Nanobody variants against a Variovorax KTSC domain-containing protein

A proline sits midway along a loop of the target, a KTSC domain-containing protein from Variovorax, with a lysine and an aspartate before it and a valine and a leucine after it. The starting nanobody meets this loop with residues from all three CDRs, while the end of CDR3 and the adjoining framework pair with backbone near the target's C-terminus. All structures and binding changes described here come from computation, and none has been measured in an experiment.

Target sequence: MNTYRTLNQATGVARTLSAQDRTVIVYRTSDERYVTASPKDPVLGTIEGVYRNGYAVRTVLTRG

Starting nanobody: QVQLVESGGGLVQPGGSLRLSCAASGFTSNDYNDTWVRQAPGKGPEWIATILYKGRTYYADSTKGRFTISRDNAKNTLYLQMTSLKPEDTALYYCARLDYDSPIGGFDYYRGPGTQVTVSS

The two are predicted to dock like this:
């Protein structure tokens, strides 16, 4: 199962799944669920976090 | 340097159309997934559409049939074509890129500063 009721649940799972240099995405759906996804999965929501090796990957806010 | 810069926002009447652009620069890979997200005042972010690196598209139910995501890889530009605009579409629209073939050995997430769309009489 890769859909969770809380951000904390999804984040905990994502940190674990991101072992061995894997990247795991956590996104929030429109019905307020949280999904763990891999980079090749479609992201069908707003990204809450990206994790690699148990650590959050920094979101880069670009400026024009 | 990596940049995502949105443009094309503005004031438009209900029922109108608008095309948003997201210019990407400094990216060295061809393997990325791009999204449009909007955020209205006082609300959380709302996902609009996703286009995968192979071109498959996905849409949120709220805007499906009215908004179309596309990408011109030759111009490194992502688009959101909006039609039949409603006042509830008023929001800051921003693009985001998941670049999973980054030359620094990993997956990176980038987000632009956004462009304002205001739908009002």

Each design makes one edit to the template, meaning the best sequence so far. Edits are always in the binder.

The first design is G105A, in CDR3, where the glycine has no lasting contact with the target. Computed binding is about the same, and the template keeps glycine. The alanine backbone hydrogen bonds to target R52, and binder Y100 gains a hydrogen bond to the backbone of target P39, so added contacts need not mean a better prediction.

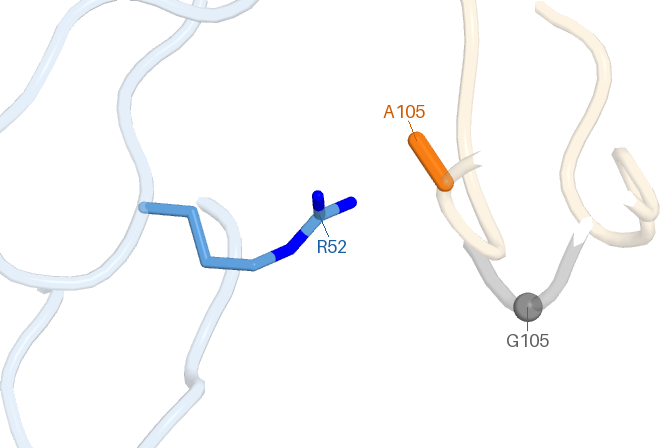
G105A beside target R52, with the old binder laid onto the new pose, the old residue in gray, the new in orange and the target in blue. Throughout, dashed lines are the polar contacts of just the one model drawn; the description keeps to bonds found in a majority of the models.

Y58Q changes a CDR2 tyrosine that rests against target P42, the mid-loop proline, and L44. Predicted affinity decreases sharply, and the edit is dropped. The model cannot place this binder with confidence, so there are no new contacts to read. Glutamine probably lacks the broad, flat face needed to cover these nonpolar side chains.

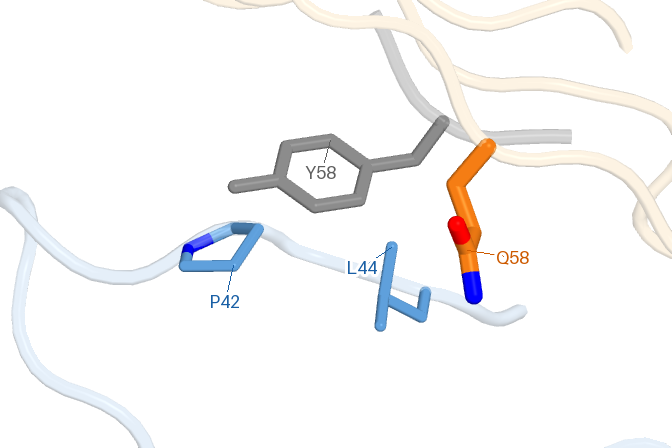
Y58Q, shown with target P42 and L44.

In CDR3, Y100R replaces a tyrosine lying against target P39 and K40. This design is a poorer predicted binder and is set aside. Its pose is too uncertain to interpret, though a positive charge near target K40 and the loss of a ring against the proline are both plausible costs.

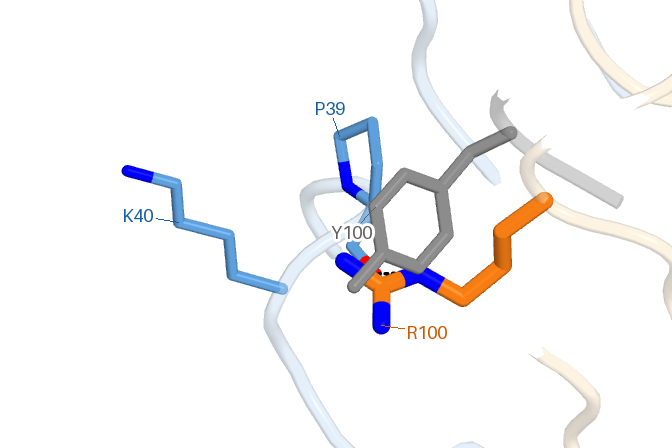
Y100R near target P39 and K40.

T57R puts a long, charged side chain in place of a CDR2 threonine that does not consistently touch the target. Predicted affinity holds roughly level, so threonine stays. The arginine finds no regular partner either, which may be why the position tolerates it.

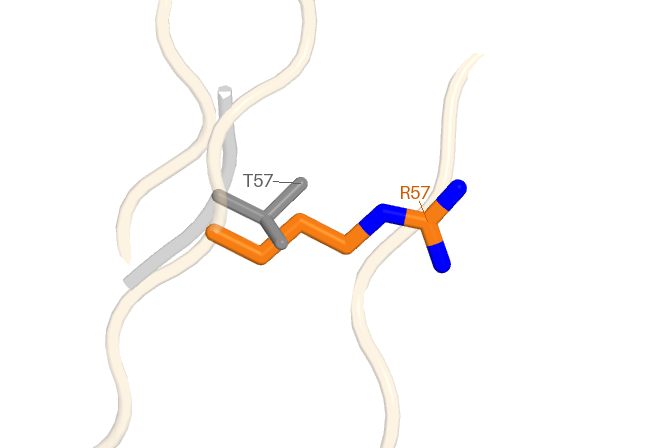
T57R, with no target residue near enough to draw.

Next is N33F in CDR1, where the asparagine hydrogen bonds to the backbone of target P39. By the model, the result is less likely to bind, and the template is unchanged. Phenylalanine reaches target I25, V43 and I47, but the hydrogen bond is gone and binder L52 loses contact with target P42. The new nonpolar packing apparently does not make up for the looser hold on the loop.

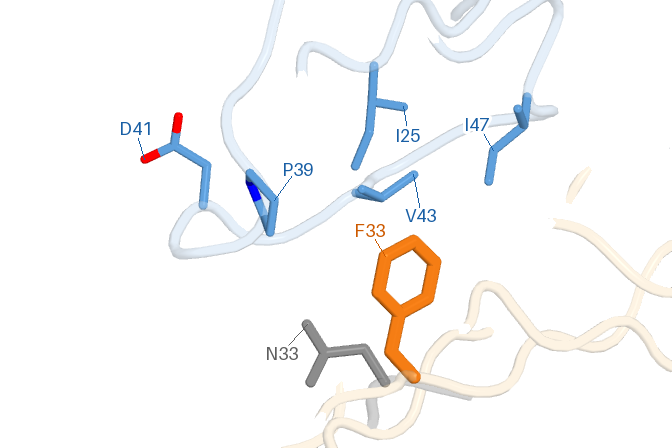
N33F among target I25, P39, D41, V43 and I47.

Y58R returns to the CDR2 tyrosine that covers target P42 and L44. Computed binding goes down steeply, and tyrosine is retained. No reliable pose emerges. Arginine and glutamine are both flexible and polar at the tip, and their shared result suggests that this patch prefers an aromatic ring.

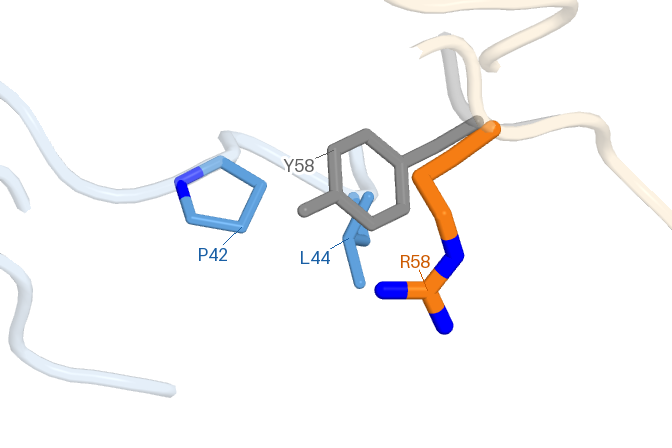
Y58R alongside target P42 and L44.

L52V shortens another CDR2 residue in contact with target P42. The design is about as likely to bind as the template, by the model, and is not carried forward. Valine still reaches the proline, and binder R111 picks up a contact with target L61. Either aliphatic side chain seems sufficient here.

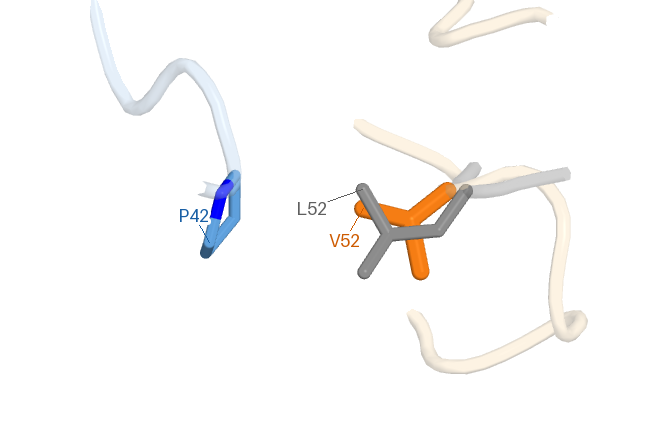
L52V next to target P42.

P103Y exchanges a CDR3 proline with no persistent target contact for tyrosine. Predicted affinity increases, and this design becomes the template. The tyrosine has no persistent contact of its own. Elsewhere, binder R111 gains packing against target L61, while binder Y100 loses it against target P39. These contacts do not explain the gain, particularly as the R111 contact also appears with L52V. Removing the proline's backbone constraint may let CDR3 settle differently.

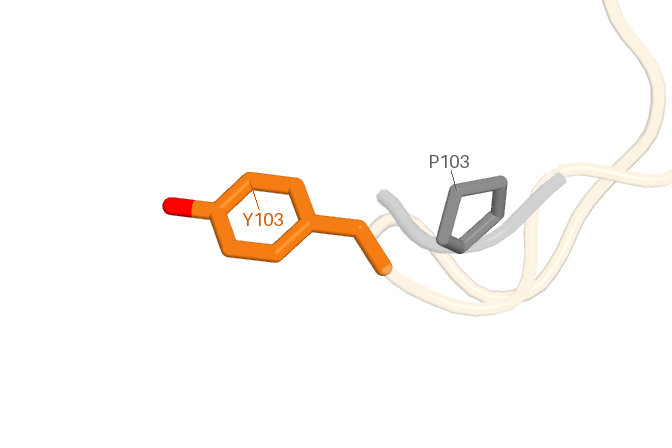
P103Y, with no target residue within drawing range.

F107Y adds a hydroxyl to a CDR3 ring that, in the new template, lies against target T23 and P39 while its backbone hydrogen bonds to target R52. The result is a better predicted binder, and the template now carries both P103Y and F107Y. Tyrosine preserves those contacts and adds a hydrogen bond to target K40 and a backbone hydrogen bond with target T23. The likely benefit is that the ring keeps its packing while the hydroxyl suits the polar groups around it.

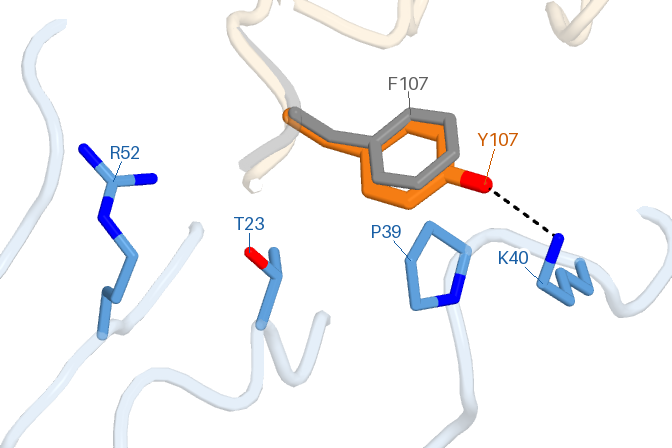
F107Y with target T23, P39, K40 and R52.

N30D introduces a negative charge at a CDR1 asparagine that has no regular partner on the target. Computed binding hardly moves, and the edit is not kept. Aspartate also stays out of contact, presumably too far from the target's basic residues for its charge to matter.

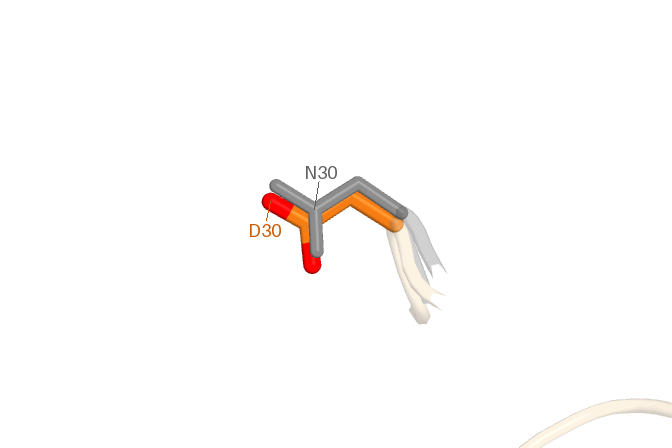
N30D, with no target residue close enough to show.

L98E places a carboxylate where a CDR3 leucine sits against target I25 and P39. The model finds this design far less likely to bind, so leucine remains. It gives no trustworthy pose. A reasonable inference is that glutamate would have to shed water against a nonpolar surface, with no opposite charge to compensate.

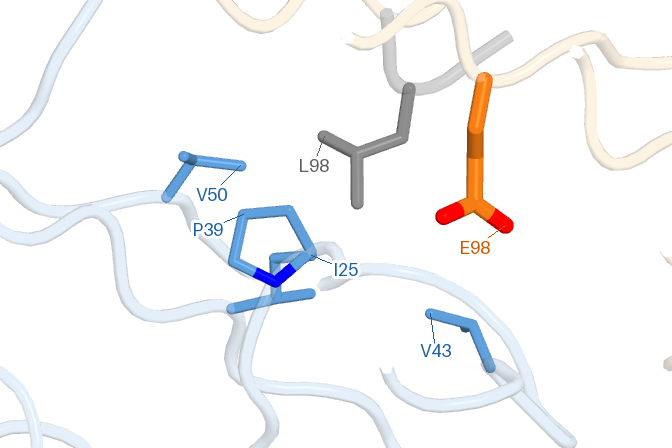
L98E amid target I25, P39, V43 and V50.

L98A cuts the same leucine, with its contacts to target I25 and P39, back to a methyl group. Predicted affinity decreases greatly, and the template stands. Alanine only grazes target I47. Binder Y107 also loses its backbone hydrogen bond with target T23, and binder Y110 comes away from target T62. Being nonpolar is apparently not enough, since the side chain seems to need to fill the space as well.

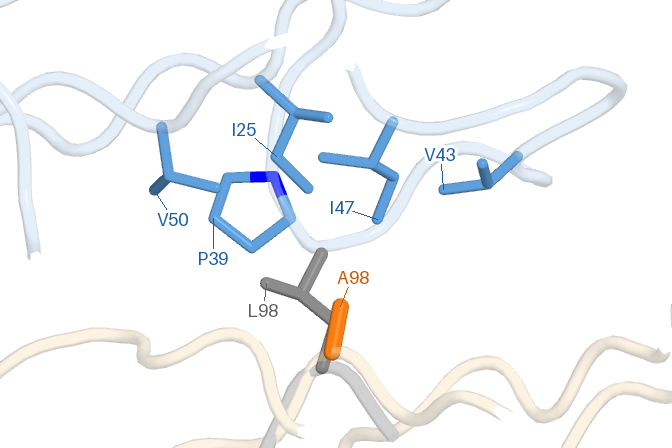
L98A with target I25, P39, V43, I47 and V50.

N33W edits the CDR1 asparagine, which in the current template hydrogen bonds to the backbone of target P39, D41 and V43 and also packs against V43. This is a much poorer predicted binder and is discarded. Tryptophan contacts target I25, V43 and I47 and keeps the bond to P39, but not those to D41 and V43. Binder T35 loses target V43, while binder W47 gains contacts with target T46 and binder D108 forms a salt bridge with target R52. As with phenylalanine, a bulky ring seems a poor substitute for an amide that matches the loop's backbone, whatever contacts come with it.

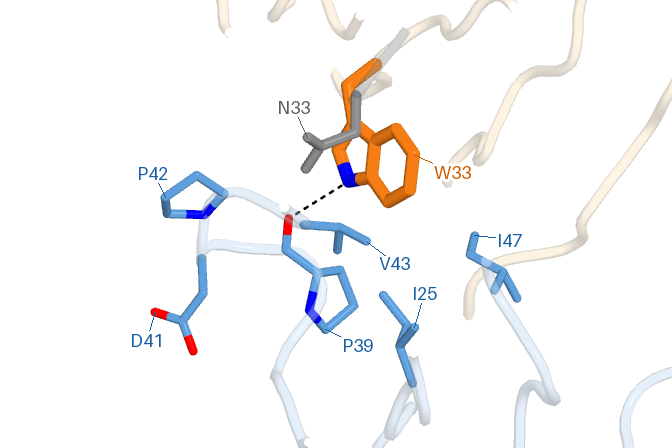
N33W surrounded by target I25, P39, D41, P42, V43 and I47.

Y109I alters a CDR3 tyrosine that lies across target I47, V50 and T59 and pairs backbone to backbone with target V60. Computed binding goes down, and the edit is left behind. Isoleucine keeps the same partners, although binder Y107 loses its backbone hydrogen bond with target T23. A branched side chain may cover this surface less fully than a flat ring, or shift the neighboring part of CDR3.

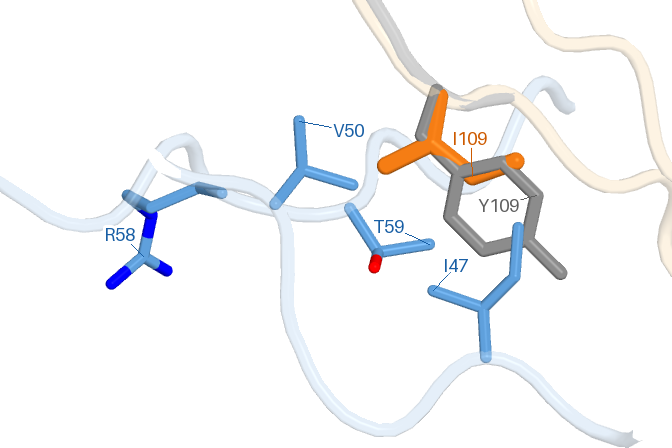
Y109I facing target I47, V50, R58 and T59.

L98Y puts an aromatic ring in place of the leucine that contacts target I25 and P39. There is a large decrease in predicted affinity, and leucine again stays. Tyrosine makes only a glancing contact with target P39. Binder N33 loses its bonds to the backbone of target P39 and D41, and binder Q3 loses its bond to target R63. New packing appears between binder Y100 and target K40, and between binder Y107 and target R52 and V57. The ring is probably too large for the space and displaces its neighbors.

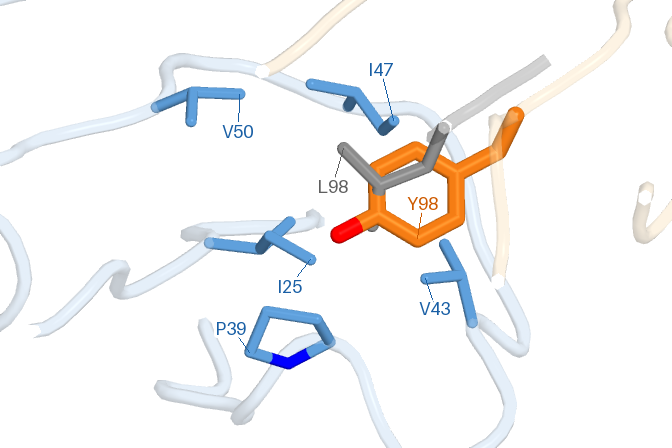
L98Y among target I25, P39, V43, I47 and V50.

Y107T removes the CDR3 ring from a residue that packs against target T23 and P39 and hydrogen bonds with target T23, K40 and R52. The design is less likely to bind, by the model, so the template keeps tyrosine. Threonine retains only the packing against T23. Binder Y100 now touches target P39 and K40, but binder Q3, L98 and Y109 lose contacts with target R63, P39 and V50, respectively. A hydroxyl appears to be useful here only with the reach and surface of a ring.

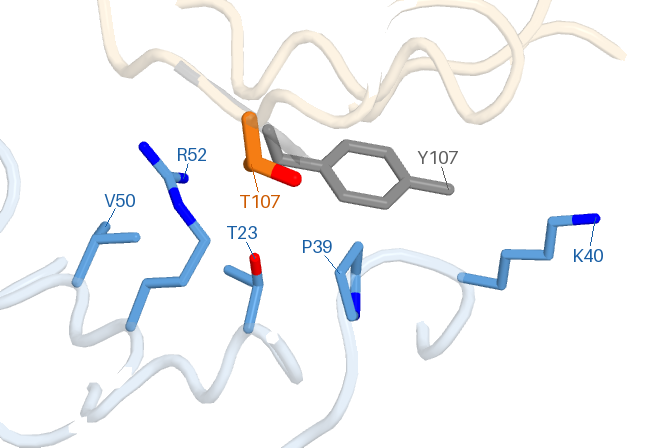
Y107T near target T23, P39, K40, V50 and R52.

L98V offers a shorter aliphatic side chain in place of the leucine against target I25 and P39. Computed binding goes down, though less than with the other edits at this position, and valine is not adopted. It still touches target I25 but no longer P39, and binder Y107 loses its backbone hydrogen bond with target T23. Taken together, the variants suggest a nonpolar space that closely fits leucine.

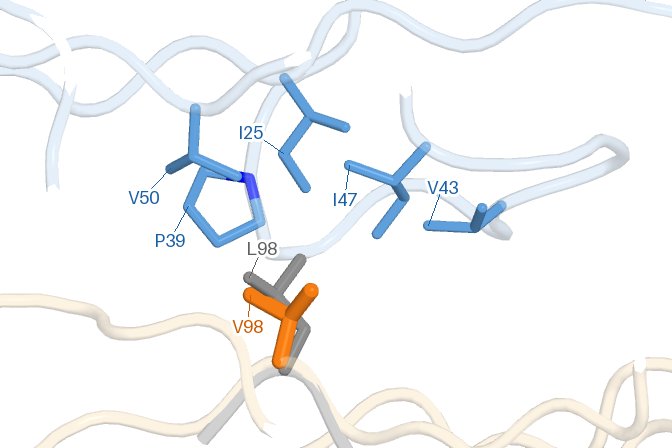
L98V, shown with target I25, P39, V43, I47 and V50.

N33Q adds a methylene to the CDR1 amide that bonds to the backbone of target P39, D41 and V43 and rests against V43. Predicted affinity increases, and the edit joins the template. Glutamine has the same partners, while binder T35 loses its contact with target V43, so the contacts alone do not account for the gain. The longer side chain may form its hydrogen bonds with better geometry, while keeping the amide that both aromatic variants lack.

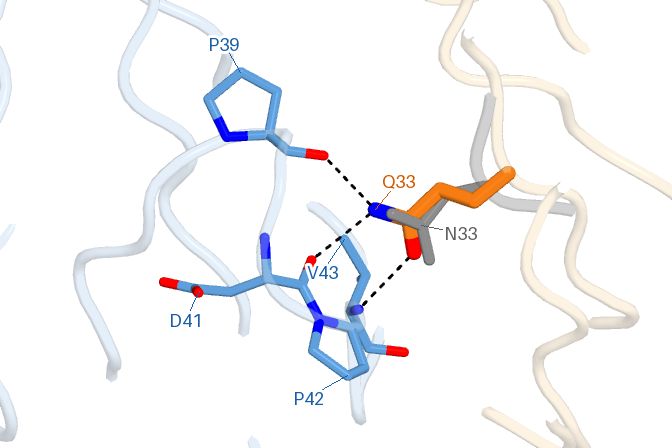
N33Q beside target P39, D41, P42 and V43.

Y109F takes the hydroxyl off the CDR3 tyrosine that covers target I47, V50 and T59 and pairs with the backbone of target V60. It is a comparable predicted binder, and the template is left as it is. Phenylalanine preserves all of these contacts. Set beside Y109I, this suggests that the ring matters and the hydroxyl contributes little.

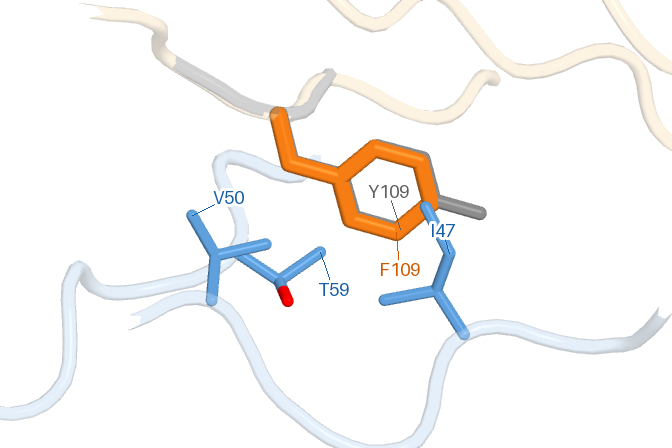
Y109F against target I47, V50 and T59.

The best design overall carries N33Q, P103Y and F107Y. It is a far better predicted binder than the starting nanobody, and its interface is modelled with confidence.

Final nanobody: QVQLVESGGGLVQPGGSLRLSCAASGFTSNDYQDTWVRQAPGKGPEWIATILYKGRTYYADSTKGRFTISRDNAKNTLYLQMTSLKPEDTALYYCARLDYDSYIGGYDYYRGPGTQVTVSS

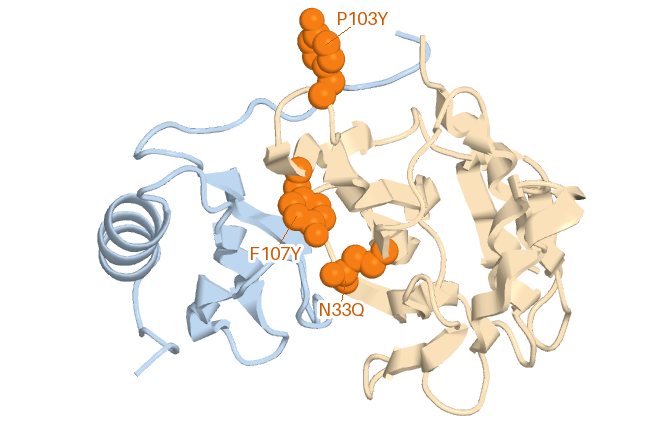
The whole final complex, with the target in pale blue, the binder in pale orange and the side chains that differ from the start as orange spheres.

The predictions favor a binder that holds the target loop from P39 to L44 by both its backbone and its side chains. Binder position 33 does best with an amide that can hydrogen bond to that backbone, glutamine ahead of asparagine. Position 58 favors tyrosine over target P42 and L44, and position 98 favors leucine against target I25 and P39. At position 107, tyrosine combines ring packing with a hydrogen bond to target K40, while position 109 accepts tyrosine or phenylalanine over target I47, V50 and T59. Tyrosine is also preferred to proline at position 103, for reasons the contacts leave open.

The modelled interface further rests on framework contacts that no edit tests. Binder V37, P45 and W47 cover the stretch from target L44 to T46, and binder R111 joins Y109 in pairing with the target backbone around V60 and T62.

The predictions disfavor large rings at binder position 33, flexible polar side chains at 58, arginine at 100, and loss of the ring at 107 or 109. At position 98, the smaller, larger and charged replacements all lower predicted affinity. The edits tried at binder positions 30, 52, 57 and 105 make little difference, and the predicted gains at contacting positions come from small changes that preserve the existing chemistry and extend its reach.